Nanobody recognition of a heavy-metal-associated domain

The nanobody covers an alanine-rich helix and the neighboring strand of its target, a bacterial heavy-metal-associated domain-containing protein. This surface is largely nonpolar, with a glutamate near each end of the helix.

Target sequence: MNPLHTTALQVEGMTCGSCVRHVENALRALPGVHSVDVRLRERTALVRHELPSAPAEALLAALAAEGYPASLEPGS

Starting nanobody: EVQLVESGGGLVKPGGSLRLSCAASGFTISTYLMAWFRQAPGKEREFVSAITRDGGAFYARSVKGRFTISRDNAKNSLYLQMNSLRAEDTAVYYCAADRDTENVSMNPEDFYWGQGTLVTVSS

Here is the predicted structure of the unmutated complex.
Amino acid sequence: MNPLHTTALQVEGMTCGSCVRHVENALRALPGVHSVDVRLRERTALVRHELPSAPAEALLAALAAEGYPASLEPGS
Amino acid sequence: EVQLVESGGGLVKPGGSLRLSCAASGFTISTYLMAWFRQAPGKEREFVSAITRDGGAFYARSVKGRFTISRDNAKNSLYLQMNSLRAEDTAVYYCAADRDTENVSMNPEDFYWGQGTLVTVSS
């Protein structure tokens, strides 16, 4: 069992309520993602995930593929 | 100095194929997240595909199943094989590399960019 890591993402383009579901579903589809907490107002997603199976760049690439470019929050 | 030079664009009929190439210099592509973006006239630049440092490939919904990203580390080059092309694929295609290997980002401001290669899909 890989240890769980928490990563905070700043998500661009998340401007409506339906975006929350899209972001959540894209991240949860990745193997190794345990949970996702999306905050529309802050435009952030908190992801609990396993390394190395769900590395941070895979999270970002998955969101970009759905039209939601993102970056790591400082200190993540 | 970092350079990305795209090639392989051109005019092709719907249903056709093209292979785009991106030659990188000044850095080793296998140590960076590499991506293709495109920009159609009057539209914002949009994500097409990415390959992560460990080799995972990701695709925008509109191209998944038709486009394939790959890289050749010996040639320090990134590729995009484009099959079943449609008129809506007409755009300038850009090769990109994530400048921040420690704080990974998919924001366009955080990439090194090539100059682009034009792909026109027309009857």
């Amino acid at each position: 069992m890989n240890p769980l890591h928490t990563t905070a993402l700043q998500v661009e383009g998340m401007t409506c309520g339906s975006c929350v579901r899209h972001v959540e579903n894209a991240l949860r589809a990745l193997p190794g993602v345990h949970s996702v907490d999306v905050r529309l107002r802050e435009r952030t997603a908190l992801v609990r995930h396993e390394l190395p199976s769900a590395p941070a760049e895979a999270l970002l690439a998955a969101l970009a593929a759905e039209g939601y470019p993102a970056s790591l929050e400082p200190g993540s | 100095e970092v350079q990305l030079v795209e090639s392989g664009g051109g005019l092709v009929k719907p249903g056709g194929s093209l292979r785009l190439s991106c030659a990188a210099s000044g850095f080793t592509i296998s140590t960076y997240l590499m991506a293709w973006f495109r920009q159609a006239p009057g539209k914002e630049r949009e994500f097409v595909s990415a390959i992560t440092r460990d080799g995972g490939a990701f695709y925008a919904r509109s191209v998944k199943g038709r486009f394939t990203i790959s890289r050749d580390n010996a040639k320090n080059s990134l590729y995009l094989q484009m099959n079943s092309l449609r008129a809506e694929d007409t755009a300038v295609y850009y090769c990109a590399a994530d400048r921040d290997t420690e704080n990974v980002s998919m924001n366009p401001e955080d990439f090194y960019w090539g100059q682009g290669t034009l792909v026109t899909v027309s009857s």

Numbering runs sequentially along each chain, not by an antibody scheme. All structures and outcomes are computed predictions rather than laboratory measurements.

At the start, binder F47 and F58 cover the helix alanines, while binder R53 and R61 form salt bridges with target E57 and E66. In CDR3, V104 and M106 make backbone hydrogen bonds to target strand residues L72 and A70. Each step mutates the baseline, the best nanobody so far, and is compared with it. Mutations carry forward only where stated.

1. R53->K + F58->I changes two CDR2 residues: the arginine paired with target E57 and the ring covering target L30, A58, A61 and A62. Predicted binding is greatly reduced, and no reliable pose emerges. Lysine may lack arginine's hydrogen-bonding geometry, or branched isoleucine may fit the helix poorly.

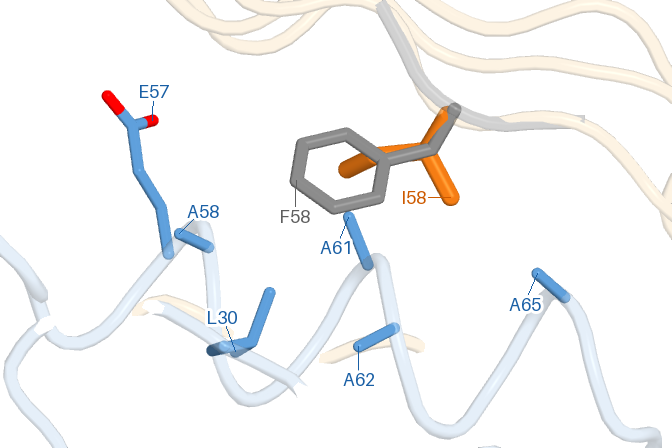
F58->I is overlaid on the earlier pose, with the old side chain gray, the new one orange, and target residues including A58, A61 and A62 blue. Throughout, dashed lines are the polar contacts of just the one model drawn; a bond that most other predictions lack is treated as absent in the text.

2. F58->H + N107->L replaces the same ring and a CDR3 asparagine that grazes target E12, P69, A70 and S71. Predicted binding is essentially unchanged. H58 loses target L30 and A62, while L107 packs more closely against the asparagine's neighbors, so a loss and a gain may cancel.

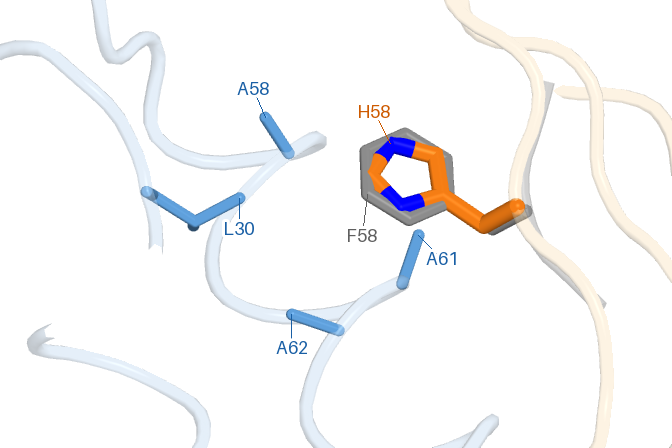
F58->H is shown with target L30, A58, A61 and A62.

3. T52->I + V104->P alters a CDR2 threonine lying against target E57 and a valine touching target E57 and L60. Predicted binding is greatly improved, and this becomes the baseline. I52 adds target A58, and P104 packs against target L72 while keeping the backbone hydrogen bond. Binder D54 no longer sits near the like charge of target E57, though F58 loses target L30. Added nonpolar contact and a stiffer loop may both contribute.

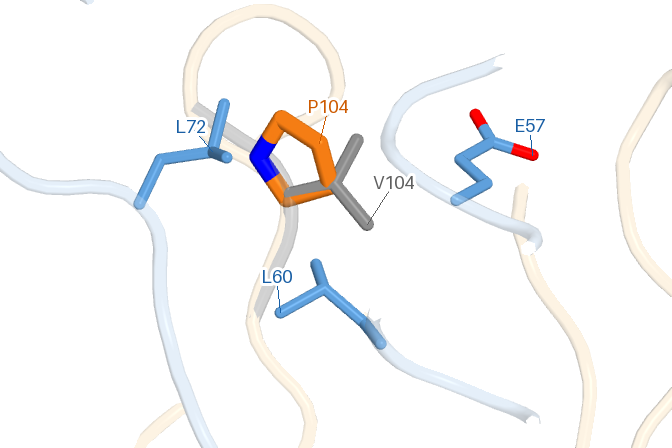
V104->P is shown with target E57, L60 and L72.

4. Y32->R + I52->T changes a CDR1 tyrosine without lasting target contact and the isoleucine against target E57 and A58. The pair is predicted to be harmful. R32 finds no partner and T52 gives up target A58, so lost packing is a plausible cause.

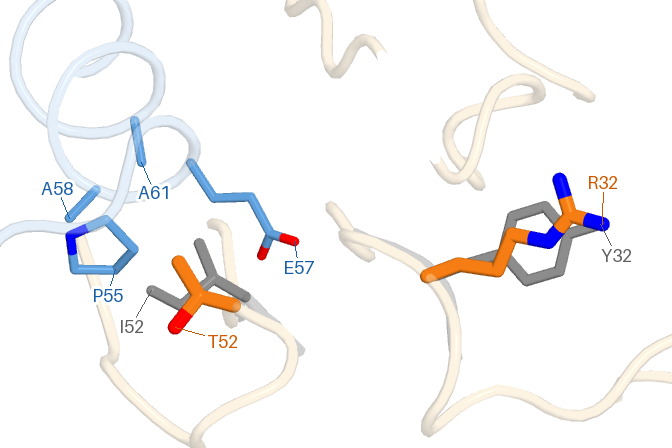
Y32->R + I52->T appears with target P55, E57, A58 and A61.

5. F58->T + P104->D replaces the ring over the helix alanines and the proline against target E57, L60 and L72. Predicted binding is sharply reduced, leaving the nanobody's placement uncertain. Threonine probably covers too little, and aspartate would bring negative charge to leucines and a glutamate.

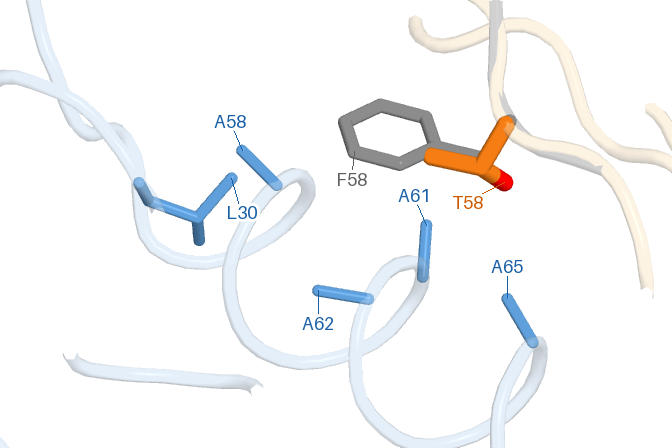
F58->T is overlaid on the earlier pose near target A58, A61 and A62.

6. R53->N + D54->I exchanges the salt-bridge partner of target E57 and an aspartate that brushes target P55. Predicted binding is reduced. I54 rests on that proline, but N53 scarcely reaches the glutamate. The new packing apparently cannot repay the lost salt bridge and hydrogen bond.

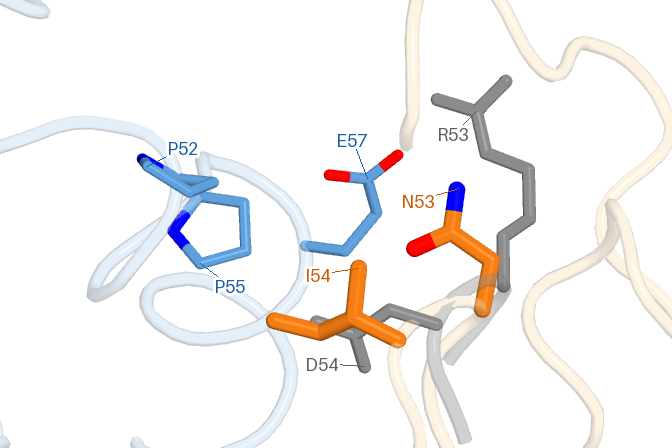
R53->N + D54->I is shown with target P52, P55 and E57.

7. I52->T + F58->H changes two side chains that share target A58. The combination is predicted to be very harmful and yields no dependable pose. Both residues are tolerated in step 2, but alongside V104 and L107, suggesting that their effect depends on CDR3.

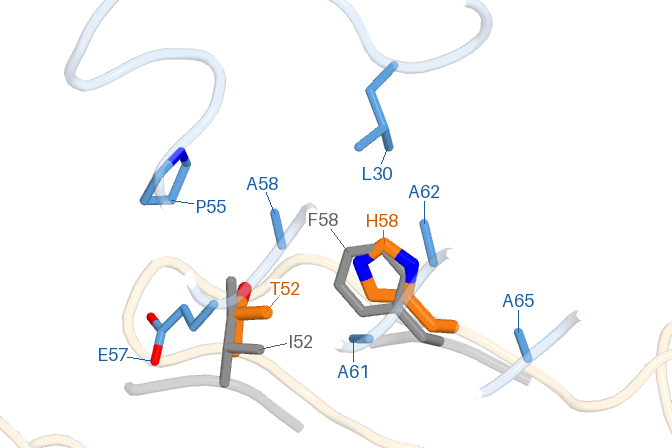
I52->T + F58->H appears with target residues including E57, A58 and A61.

8. D54->Y + M106->L alters the aspartate near target P55 and the methionine lying across target L60, A64 and P69. Predicted binding is greatly reduced. Y54 packs against target P55, while L106 trades target P69 for A61 and loses the backbone bond to A70. Weaker attachment to the strand is a likely cause, although the tyrosine may contribute.

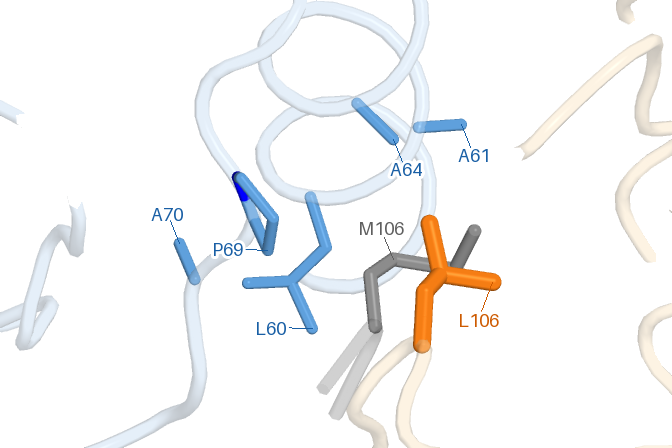
M106->L is shown with target L60, A61, A64, P69 and A70.

9. F58->L + Y59->P replaces the ring on the helix and the adjacent tyrosine, which skims target A65. Predicted binding is much reduced, with no well-defined pose. Leucine lacks a flat face, and proline may distort the backbone supporting it.

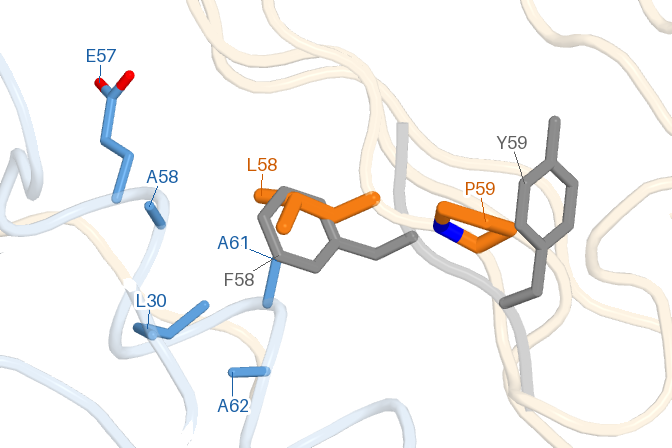
F58->L + Y59->P appears with target residues including A58, A61 and A62.

10. I52->M + S105->W changes the isoleucine at target E57 and A58 and the CDR3 serine against target S71. This is predicted to be very harmful. Without a reliable pose, crowding by tryptophan and looser packing by methionine remain conjectures.

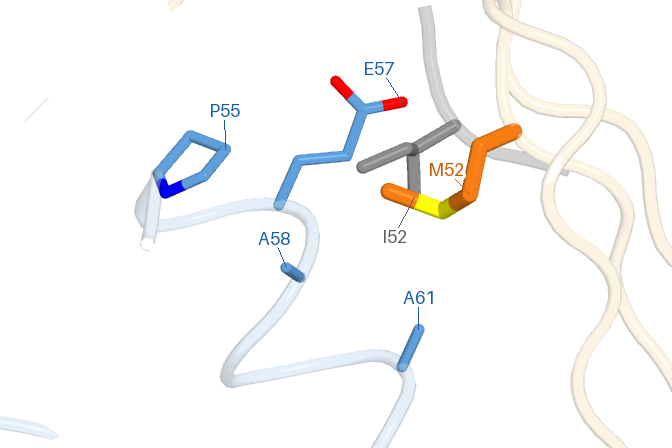
I52->M is shown with target P55, E57, A58 and A61.

11. L33->R + Y59->P mutates a CDR1 leucine resting on target E57 and the tyrosine near target A65. Predicted binding is greatly reduced, and the binding position is unresolved. Proline, shared with step 9, is a suspect, but arginine may also fit badly despite the nearby opposite charge.

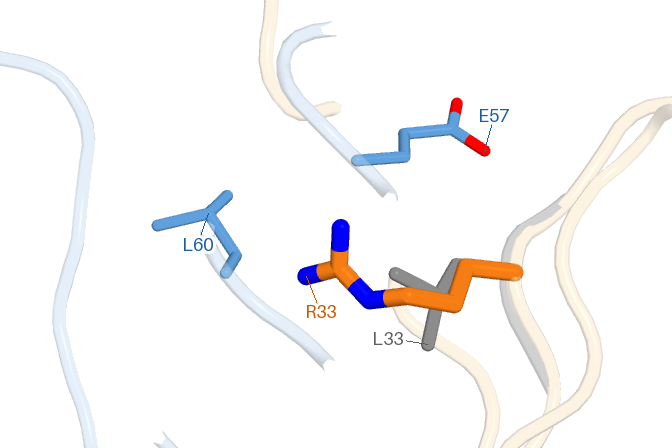
L33->R is overlaid on the earlier pose beside target E57 and L60.

12. I52->T + F58->Y alters the pair covering target E57, A58, A61 and A62. Predicted binding is reduced. T52 loses target A58, Y58 loses target A62, and binder L33 leaves target E57. The penalty is milder than in step 7, suggesting that tyrosine imitates phenylalanine better than histidine does.

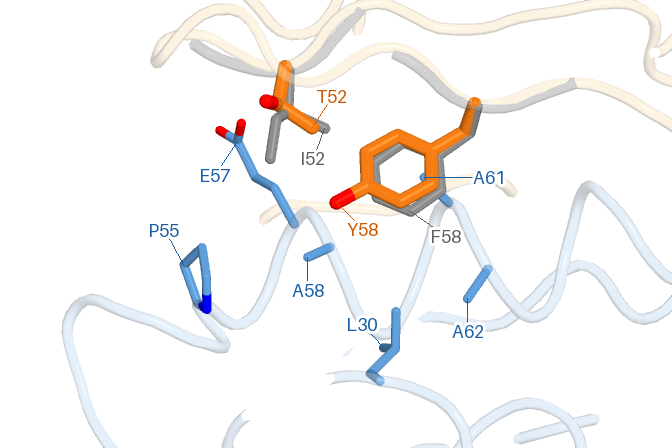
I52->T + F58->Y appears with target residues including E57, A58 and A62.

13. L33->N + I52->K replaces two nonpolar neighbors of target E57. The change is predicted to be very harmful, and no trustworthy pose results. This part of the interface seems to need hydrocarbon packing more than another positive charge.

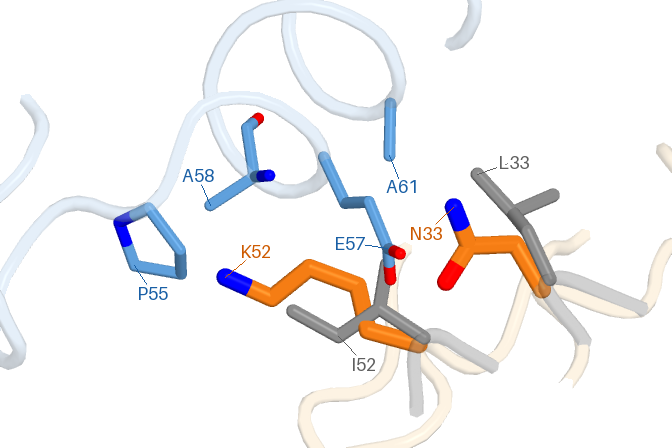
L33->N + I52->K is overlaid on the earlier pose near target P55, E57, A58 and A61.

14. I52->T + E102->Y changes the isoleucine on target E57 and A58 and a CDR3 glutamate with no stable contact. Predicted binding is reduced. Y102 gains nothing, T52 again loses target A58, and binder L33 and M106 lose target E57 and P69, respectively. The recurring threonine is the likelier cause, though it is never tested alone.

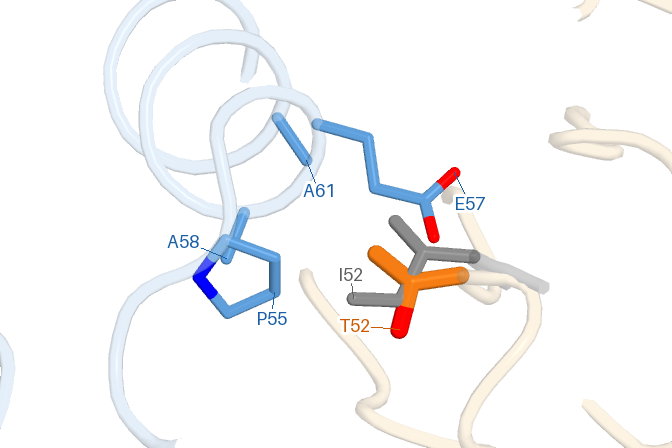
I52->T is shown with target P55, E57, A58 and A61.

15. Y32->S + T101->I alters CDR1 and CDR3 residues that make no persistent target contact. The pair is predicted to be helpful and joins the baseline. Neither new residue engages the target, but binder N107 gains a hydrogen bond to target S71 as M106 loses target P69. The benefit may come indirectly, through loop shape.

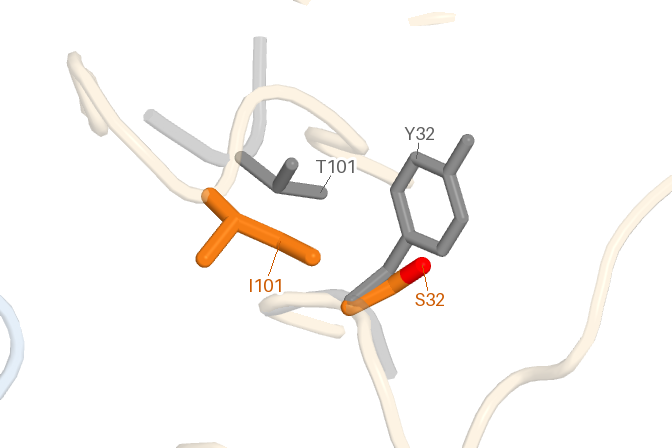
Y32->S + T101->I is shown with no target residue close enough to draw.

16. R53->D + F58->Y changes the arginine bridging to target E57 and the ring over target L30 and the helix alanines. Predicted binding is greatly reduced. D53 sets a negative charge beside the glutamate, and Y58 keeps only target A58 and A61. Replacing attraction with repulsion probably matters most.

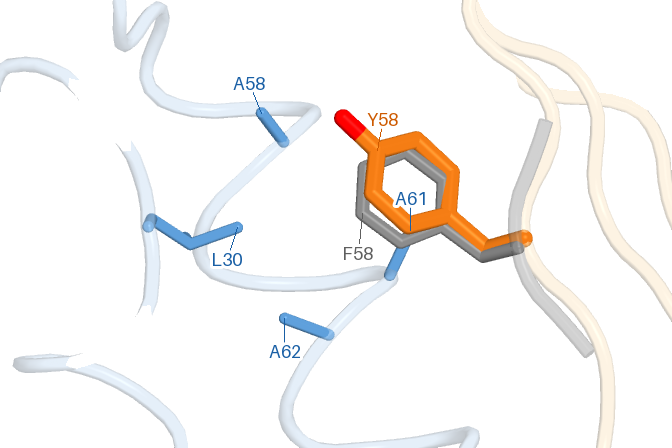
F58->Y is shown with target L30, A58, A61 and A62.

17. D98->L + P108->L replaces two CDR3 residues, an aspartate without steady contact and a proline that grazes target P69. Predicted binding is improved, and both mutations are kept. Neither leucine holds onto the target. Binder M106 regains target P69, while P104 loses target E57 and N107 loses its hydrogen bond. These contacts do not clearly explain the gain.

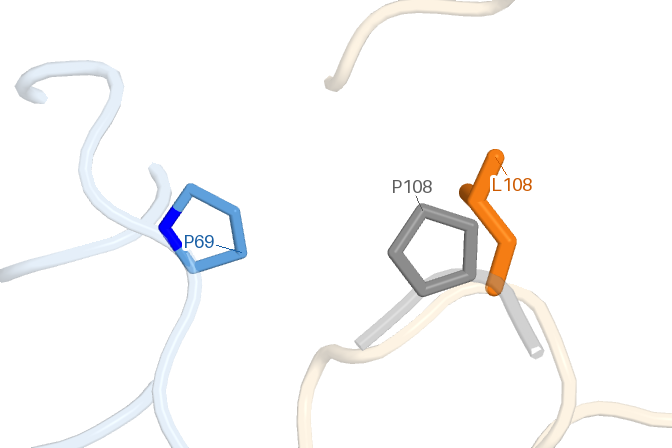
P108->L is shown with target P69.

18. L33->N + Y59->R changes residues that lightly touch target E57 and A65, respectively. The pair is predicted to be very harmful. The nanobody adopts a different pose, with N33 hydrogen-bonded to the backbone of target A65 and R59 brushing target E57. The new bond probably reflects displacement from a better fit.

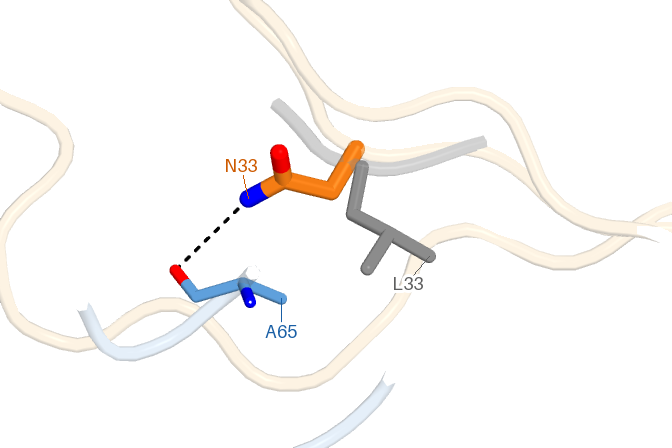
L33->N appears beside target A65, with the old binder overlaid on the new pose.

The best design is that of step 17, carrying Y32->S + T52->I + D98->L + T101->I + V104->P + P108->L. Its interface is modelled with confidence, and its predicted binding is greatly improved over the start.

Final nanobody: EVQLVESGGGLVKPGGSLRLSCAASGFTISTSLMAWFRQAPGKEREFVSAIIRDGGAFYARSVKGRFTISRDNAKNSLYLQMNSLRAEDTAVYYCAALRDIENPSMNLEDFYWGQGTLVTVSS

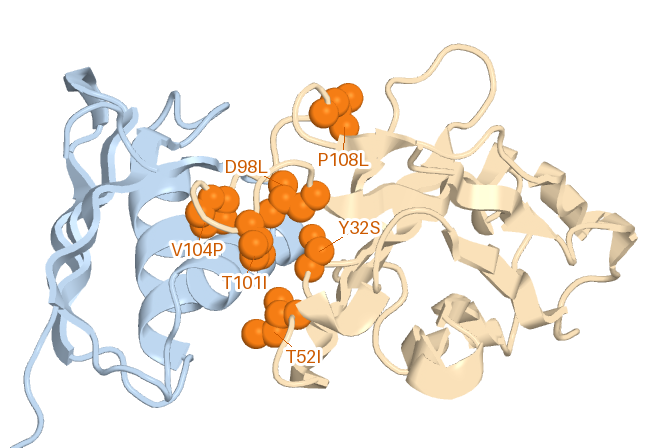
The final complex shows the target pale blue, the binder pale orange, and side chains that differ from the start as orange spheres.

The predictions favor a binder that covers the target helix with nonpolar side chains and meets its glutamates with arginines. Binder F58 and the untested F47 lay rings over the alanines, and branched I52 packs against target E57 and A58. Binder R53 and the untested R61 pair with target E57 and E66. Along the strand, binder P104 and M106 combine packing with backbone hydrogen bonds, with small S105 between them. Binder S32 with I101, and L98 with L108, appear to help indirectly.

Because every step pairs two mutations, individual preferences remain inferences. The predictions generally disfavor removing or reversing the charge at binder position 53, polar residues at 33 or 52, a nonaromatic residue at 58, proline at 59, and changes at 104 to 106 that add negative charge, add much bulk or break a backbone bond to the target strand.